Tuning a nanobody against glycine cleavage system H protein

The target is a glycine cleavage system H protein from Hexacorallia, the lipoyl-bearing carrier in glycine breakdown.

Target sequence: MACIVLRRAAGILPVTLRSAAGNIHKLQAQASRSYSLTRHLLGERKFTKEHEWVSVDNGIATVGVSNYAQEKLGDIVFVQMPEVGDHFDKDTEFGALESVKAASDLFLPLTGKISEINTSLEETPSLVNESPYDNGWIVKMEVENPSELDDLMDEKAYDDFLENIEN

Starting nanobody: QVQLVESGGGLVQAGGSLRLSCAASGSISRFVLMGWYRQAPGKQREVVATSLSDGSTYYADSVKGRFTISRDNDKNTVDLQMNNLKPEDTADYYCRASMYGPGGKGYAYWGQGTQVTVSS

The two are predicted to dock like this:
């Protein structure tokens, strides 16, 4: 039994921000559309202590790694993905990310069955670095037990978690 | 199906040299990455050096200038020449290789490890 690597350590992502003037008047309309996008990309994301994120829509979860994780790993050159149809319990290894300098196991945040893998990552693994929360997703899965989301960190709790761990 | 077999470990005096070799059994290599990791007692496994299929290489800062990774795609081997060894290089050394199979499924393999001990 090989002990594979290790988990990753710290980095954080500041969100983009802009000038305030016109933004204030657009805020409510933008907040409505932003609310919808945020539900899929930001406001619904939950995080594990192993730096995976998950976002659930209609019982299907999308799973990837945080911006912190991809920064610490460096440029990803290989993604180990499961097969569609594989079932995993929460917190069990389902895959791995590998850069030239590090490899990191991936742990599934929720119990369920893999419904889709991101086949673009075979040809373009750097999507994990370039777009960790969007095009760099790794698997989609059927959520077996939605209450498991209650054990995960929201974005604020995750940001606090990152400040507490030593780099 | 694929097996990685390391050789070349052993006991050496500080300042000495060793050459580790890793051979992958199987068909023609389609490995994306081959490389060497090490794990000292009580520490986490860390990268030592890696080689991508395009010939590019990476070295941990602690071994740059002393270690050289080389890869032979025809023989499916990856070697690590270790020069000017220090006691802190003492560890189990593991070969690793990663490749894609049909359908985009990724496979990663570890060797069983070879012990390197550097005495002062």
């Amino acid at each position: 039994m090989a002990c594979i690597v290790l988990r990753r350590a710290a980095g954080i992502l500041p969100v983009t921000l802009r000038s305030a003037a016109g933004n204030i008047h657009k805020l409510q309309a933008q907040a409505s559309r932003s609310y919808s996008l945020t539900r899929h990309l930001l406001g619904e994301r939950k995080f594990t202590k192993e730096h995976e994120w998950v976002s659930v829509d209609n019982g299907i979860a999308t799973v990837g790694v945080s911006n912190y994780a991809q920064e610490k790993l460096g440029d990803i050159v290989f993604v180990q993905m499961p097969e569609v149809g594989d079932h995993f319990d929460k917190d069990t290894e389902f895959g791995a990310l590998e850069s030239v300098k590090a490899a990191s196991d991936l742990f599934l945040p929720l119990t369920g069955k893999i419904s889709e893998i991101n086949t673009s990552l075979e040809e373009t693994p750097s999507l994990v670095n370039e777009s960790p929360y969007d095009n760099g997703w790794i698997v989609k899965m059927e959520v077996e037990n939605p209450s498991e989301l209650d054990d995960l960190m929201d974005e604020k709790a995750y940001d606090d978690f990152l400040e507490n761990i030593e780099n | 199906q694929v097996q990685l077999v390391e050789s070349g470990g052993g006991l050496v005096q500080a300042g000495g040299s060793l050459r580790l070799s890793c051979a992958a059994s199987g068909s023609i290599s389609r490995f994306v990455l081959m490389g060497w990791y090490r794990q000292a007692p009580g520490k986490q496994r860390e990268v030592v050096a890696t080689s991508l299929s395009d010939g590019s290489t990476y070295y941990a800062d602690s071994v740059k200038g002393r270690f050289t990774i080389s890869r032979d795609n025809d023989k499916n081997t990856v070697d690590l020449q270790m020069n000017n060894l220090k006691p802190e290089d003492t560890a189990d050394y593991y070969c690793r290789a990663s490749m894609y199979g049909p359908g985009g499924k990724g496979y990663a393999y570890w060797g069983q490890g070879t012990q390197v001990t550097v005495s002062s």

The site centres on target residues Val77 to Glu83 and Glu98 to Lys101, a mix of hydrophobic and charged side chains. Nanobody numbering is sequential, and mutations always refer to the binder. All structures and binding outcomes here are computed, and none has been measured. Each variant builds on the running best, initially the starting nanobody.

The effect of p.Val32Pro, p.Met99Gln and p.Gly104Arg, in variant 1, is predicted to be much weaker binding. In CDR1, Val32 rests against target Phe78, while CDR3's Met99 and Gly104 only graze the target. The variant has no reliable pose, so the cause is unresolved and the starting design stays.

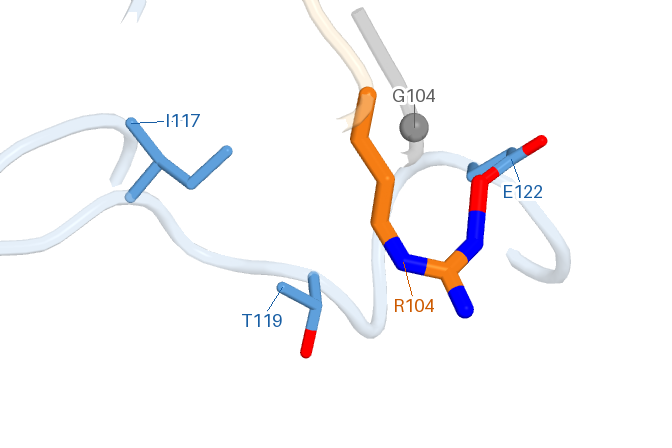
p.Gly104Arg near target Ile117, Thr119 and Glu122, with the old residue gray, the new one orange and the target blue. Only one of the repeated predictions is pictured each time, with dashes for its possible hydrogen bonds; some don't hold up in repeat predictions, and the text doesn't count them.

Variant 2, with p.Ser53Asn, p.Met99Phe and p.Gly101Ser, is expected to make a tighter binder. Positions 53 (CDR2) and 101 (CDR3) have no steady contact before or after, and Phe99 brushes target Phe78 as methionine did. The pose shifts, bringing binder Ala108 against Phe78. No single mutation can be credited, and all three enter the running best.

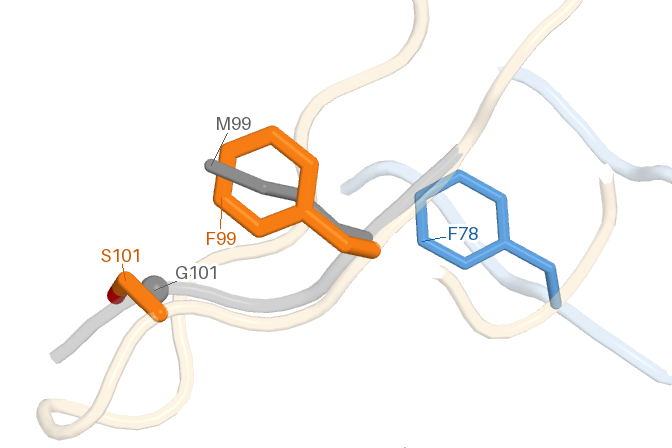
p.Met99Phe and p.Gly101Ser with target Phe78.

In the model, variant 3's p.Tyr58Gly renders the binder far less sticky. This CDR2 tyrosine lies against target Val100 and Lys101, whereas glycine scarcely reaches Val100. The pose moves, gaining contacts elsewhere but separating binder Ala108 from target Phe78. The ring probably supplies important nonpolar surface, and it stays.

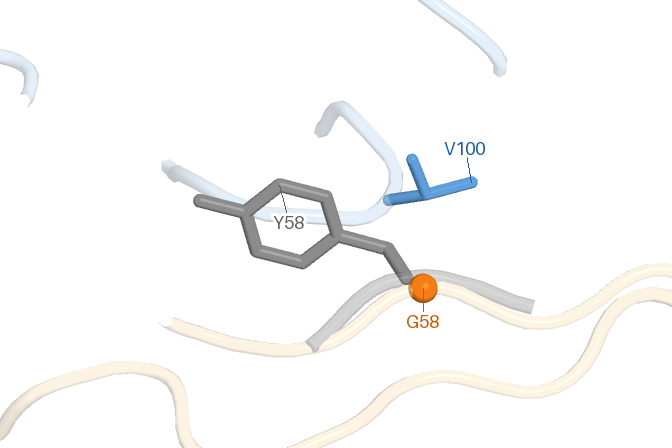
p.Tyr58Gly beside target Val100, with the old binder overlaid on the new pose.

The effect of variant 4's p.Val32Pro, p.Tyr58Asp and p.Gly106Phe is expected to be much weaker binding. No dependable pose emerges, and the set is dropped. Aspartate seems a poor substitute for a ring covering target Val100, but proline could also distort CDR1, and phenylalanine could crowd CDR3 near target Phe78 and Gln80.

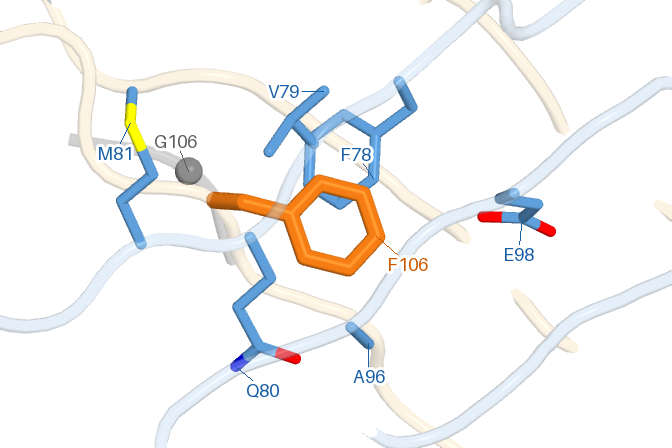
p.Gly106Phe overlaid on the earlier pose, near target Phe78, Gln80 and Met81.

Variant 5 combines p.Leu52Phe, p.Arg96Ile and p.Tyr100Asn, and is predicted to be a far looser binder. In the running best, CDR2's Leu52 touches target Val77 and Val100. In CDR3, Arg96 forms a salt bridge with target Glu98, while Tyr100 contacts target Phe78 and Glu122 and hydrogen bonds to the Val79 backbone. Isoleucine lacks the charge and asparagine the reach, but without a credible pose their effects remain guesses. None is kept.

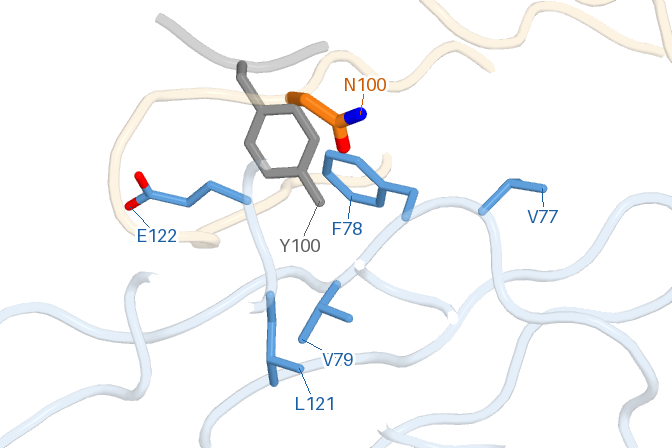
p.Tyr100Asn overlaid on the earlier pose, near target Phe78, Val79 and Glu122.

Variant 6 takes p.Leu52Phe alone, which renders the modelled binder far less sticky. Phenylalanine keeps target Val100 but loses Val77. As the pose shifts, binder Thr50 loses Val100 and binder Leu33 loses target Glu98, with some new contacts forming elsewhere. The rigid ring may fit this spot poorly, so leucine stays.

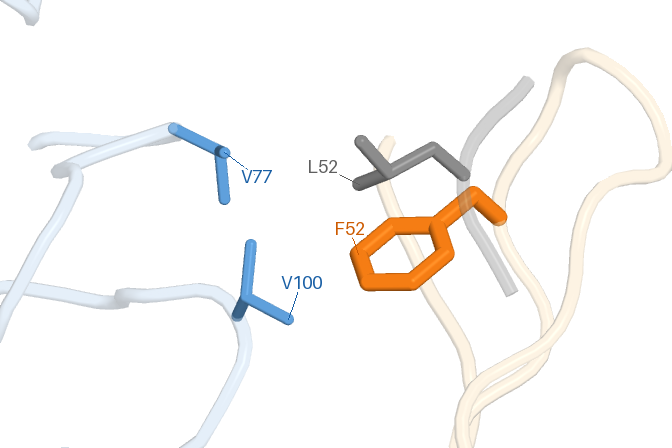
p.Leu52Phe with target Val77 and Val100.

The effect of p.Arg30Ser, p.Leu33Ile and p.Phe99Tyr, in variant 7, is predicted to be stronger binding. In CDR1, position 30 remains out of steady contact and Ile33 meets target Glu98 as leucine did. Tyr99 still only skims target Phe78. Binder Arg96 picks up target Ala103, but the contacts explain little of the gain. This becomes the running best.

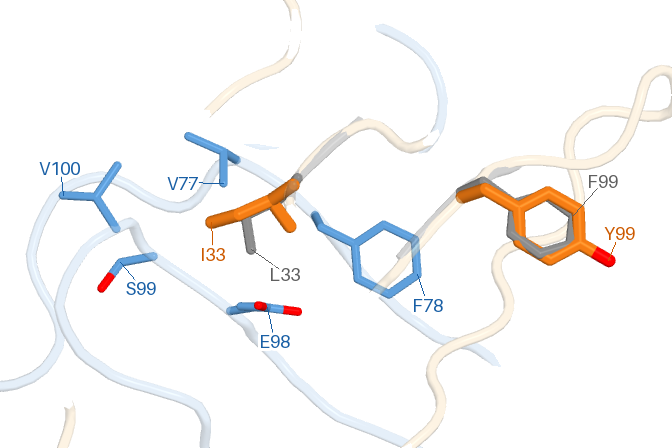
p.Leu33Ile and p.Phe99Tyr with target Val77, Phe78 and Glu98 to Val100.

Variant 8's p.Ala108Lys is expected to leave the binder neither tighter nor looser. This CDR3 position trades contact with target Phe78 for packing against target Gln80 and Ala96 and salt bridges to target Glu93 and Asp105. Exposed ion pairs often barely repay the cost of shedding water, which may apply here. Alanine stays.

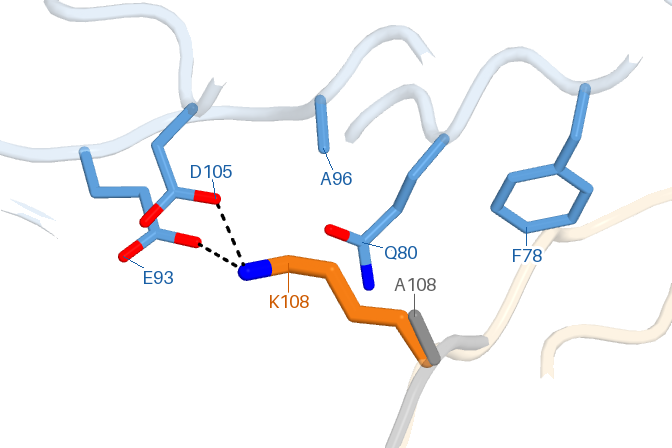
p.Ala108Lys near target Phe78, Glu93 and Asp105, with the old binder overlaid on the new pose.

In variant 9, p.Val32Pro, p.Tyr99Gln and p.Gly104Ile render the binder far less sticky in the prediction. The mutated positions touch the target lightly at most, before and after, so the notable losses lie elsewhere. Binder Tyr100 loses its hydrogen bond to target Val79, and binder Arg96 and Lys105 stop packing against target Glu98 and Glu83, respectively. Altered loop shape could explain this, and the set is discarded.

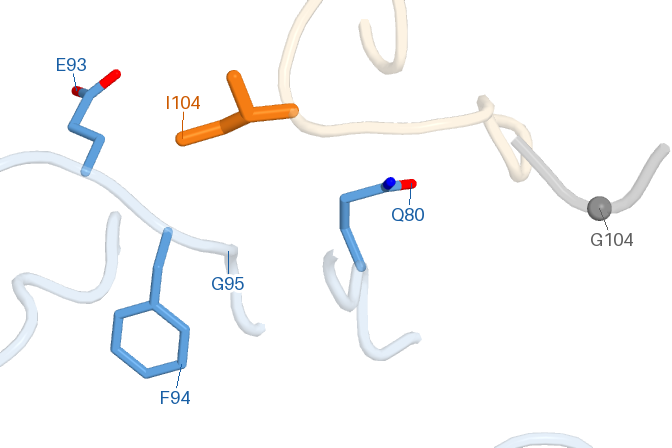
p.Gly104Ile near target Gln80 and Glu93 to Gly95, with the old binder overlaid on the new pose.

The computed effect of variant 10's p.Thr50Gly is stronger binding. In CDR2, Thr50 packs against target Val100 and hydrogen bonds to its backbone, while glycine makes no steady contact. The pose shifts: binder Leu52 releases target Val77 and Val100, binder Ile33 moves from target Glu98 onto Val77 and Phe78, and binder Val32 settles against Phe78. Removing the side chain plausibly allows a better hydrophobic fit, worth more than the lost bond. This is the new running best.

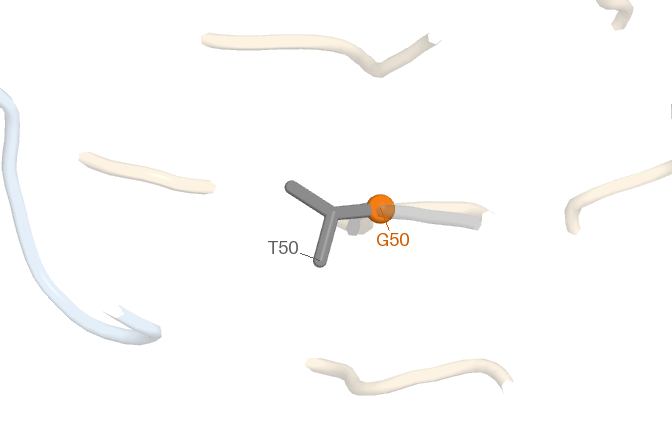
p.Thr50Gly, with the old binder overlaid on the new pose and no target residue close enough to draw.

Variant 11, with p.Arg96Leu, p.Gly103Asn and p.Tyr107Leu in CDR3, is predicted to make a much looser binder. Gly103 and Tyr107 are marginal contacts, so losing the charge that pairs with target Glu98 is the natural suspect. There is no trustworthy pose to check that against, and the running best stands.

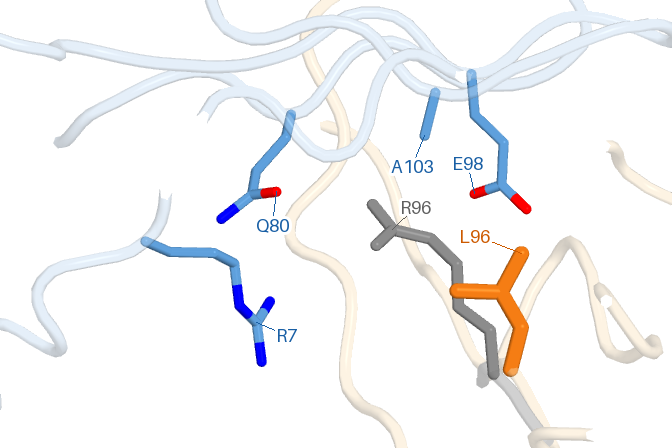
p.Arg96Leu overlaid on the earlier pose, near target Gln80, Glu98 and Ala103.

As computed, variant 12's p.Ile33Arg, p.Tyr58His and p.Gly106Ala render the binder far less sticky. Ile33 and Tyr58 now both lean on target Val77, and Gly106 makes a backbone hydrogen bond with target Met81. More polar side chains may suit that valine poorly, and alanine may constrain the loop. The pose is uncertain, and the mutations are dropped.

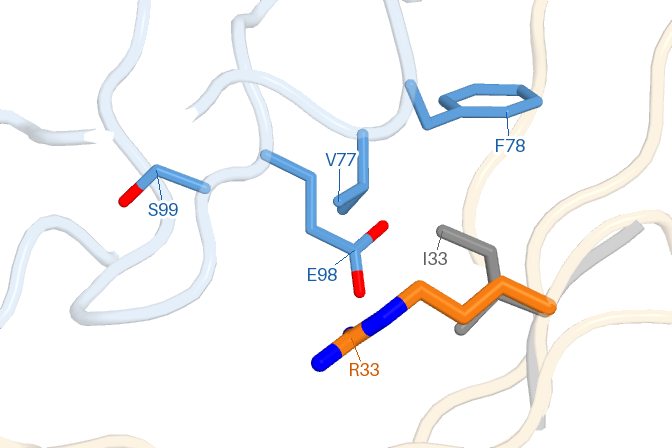
p.Ile33Arg overlaid on the earlier pose, near target Val77, Phe78 and Glu98.

The effect of variant 13's p.Val32Leu, p.Tyr58Arg and p.Ser98Arg is expected to be much weaker binding. Val32 and CDR3's Ser98 both contact target Phe78, and Ser98 also hydrogen bonds to target Glu98. Larger residues may not fit there, and the ring at binder position 58 is gone too. No reliable pose results, and nothing is carried forward.

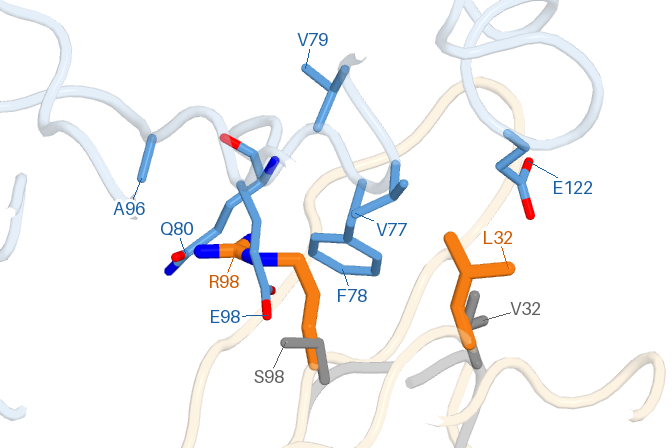
p.Ser98Arg and p.Val32Leu overlaid on the earlier pose, near target Val77, Phe78 and Glu98.

Variant 14, with p.Tyr58Leu, p.Tyr100His and p.Gly106Asp, is predicted to make a far looser binder. It shortens both tyrosines, removing the hydroxyl that presumably reaches target Val79, and adds charge beside target Met81. The model finds no convincing pose, leaving the blame shared and the running best unchanged.

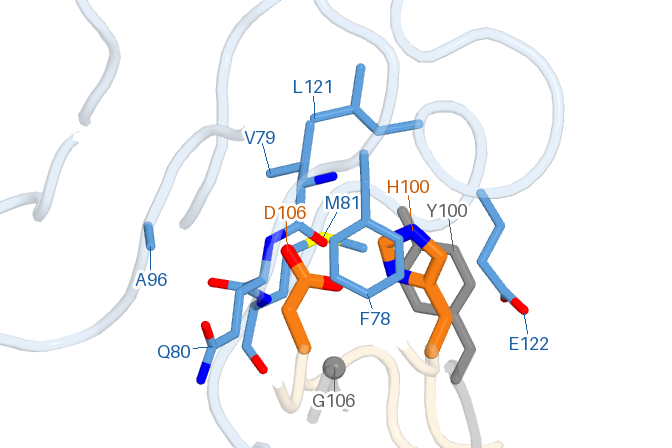
p.Tyr100His and p.Gly106Asp overlaid on the earlier pose, near target Phe78, Val79, Met81 and Glu122.

In variant 15, p.Ser98Arg, p.Gly103Ala and p.Gly106Ser render the modelled binder far less sticky. Arginine could crowd target Phe78, or the glycines may be needed for the bend that brings CDR3 to target Met81. With no dependable pose, these explanations cannot be separated. The set is dropped.

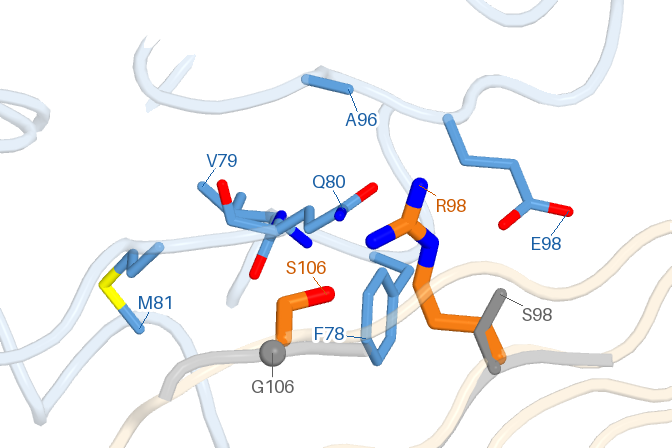
p.Ser98Arg and p.Gly106Ser overlaid on the earlier pose, near target Phe78, Met81 and Glu98.

The effect of variant 16's p.Ile33Arg, on its own, is predicted to be much weaker binding. The side chain leaves target Val77 and Phe78 to form a salt bridge with target Glu98 and a hydrogen bond to the target Ser99 backbone. The pose shifts, and in the binder framework Tyr37 loses target Glu98 and Ala102, while Val47 loses target Val100. The new polar bonds apparently cannot repay those losses, so isoleucine stays.

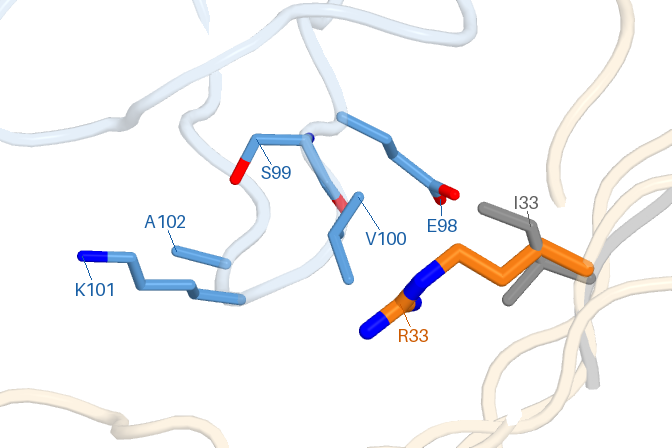
p.Ile33Arg near target Glu98 to Ala102, with the old binder overlaid on the new pose.

The overall best is variant 10, carrying p.Arg30Ser, p.Leu33Ile, p.Thr50Gly, p.Ser53Asn, p.Met99Tyr and p.Gly101Ser. It has a confidently modelled interface and is predicted to bind far better than the start.

Final sequence: QVQLVESGGGLVQAGGSLRLSCAASGSISSFVIMGWYRQAPGKQREVVAGSLNDGSTYYADSVKGRFTISRDNDKNTVDLQMNNLKPEDTADYYCRASYYSPGGKGYAYWGQGTQVTVSS

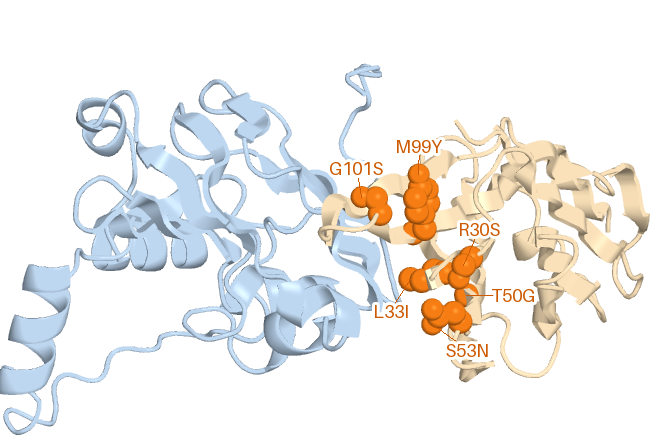
The final complex, with the target pale blue, the binder pale orange and side chains that differ from the start as orange spheres.

The predictions favor hydrophobic cover for target Val77, Phe78 and Val100, supplied by binder Val32, Ile33, Val47 and the Tyr58 ring, with glycine at binder position 50 apparently making room. Target Glu98 is served by positively charged Arg96 and hydrogen bonds from binder Ser98 and Tyr37. Binder Tyr100 and Gly106 hold the target backbone at Val79 and Met81, and binder Lys105 lies along target Pro82 and Glu83. These polar and backbone partners look worth keeping, though none was mutated alone.

The clearest binder changes to avoid are phenylalanine at 52, glycine at 58 and arginine at 33. Proline at 32, arginine at 98 and replacements for Gly106 are also suspect, but only from combined mutations. Extra salt bridges bring no predicted gain here when they displace hydrophobic packing.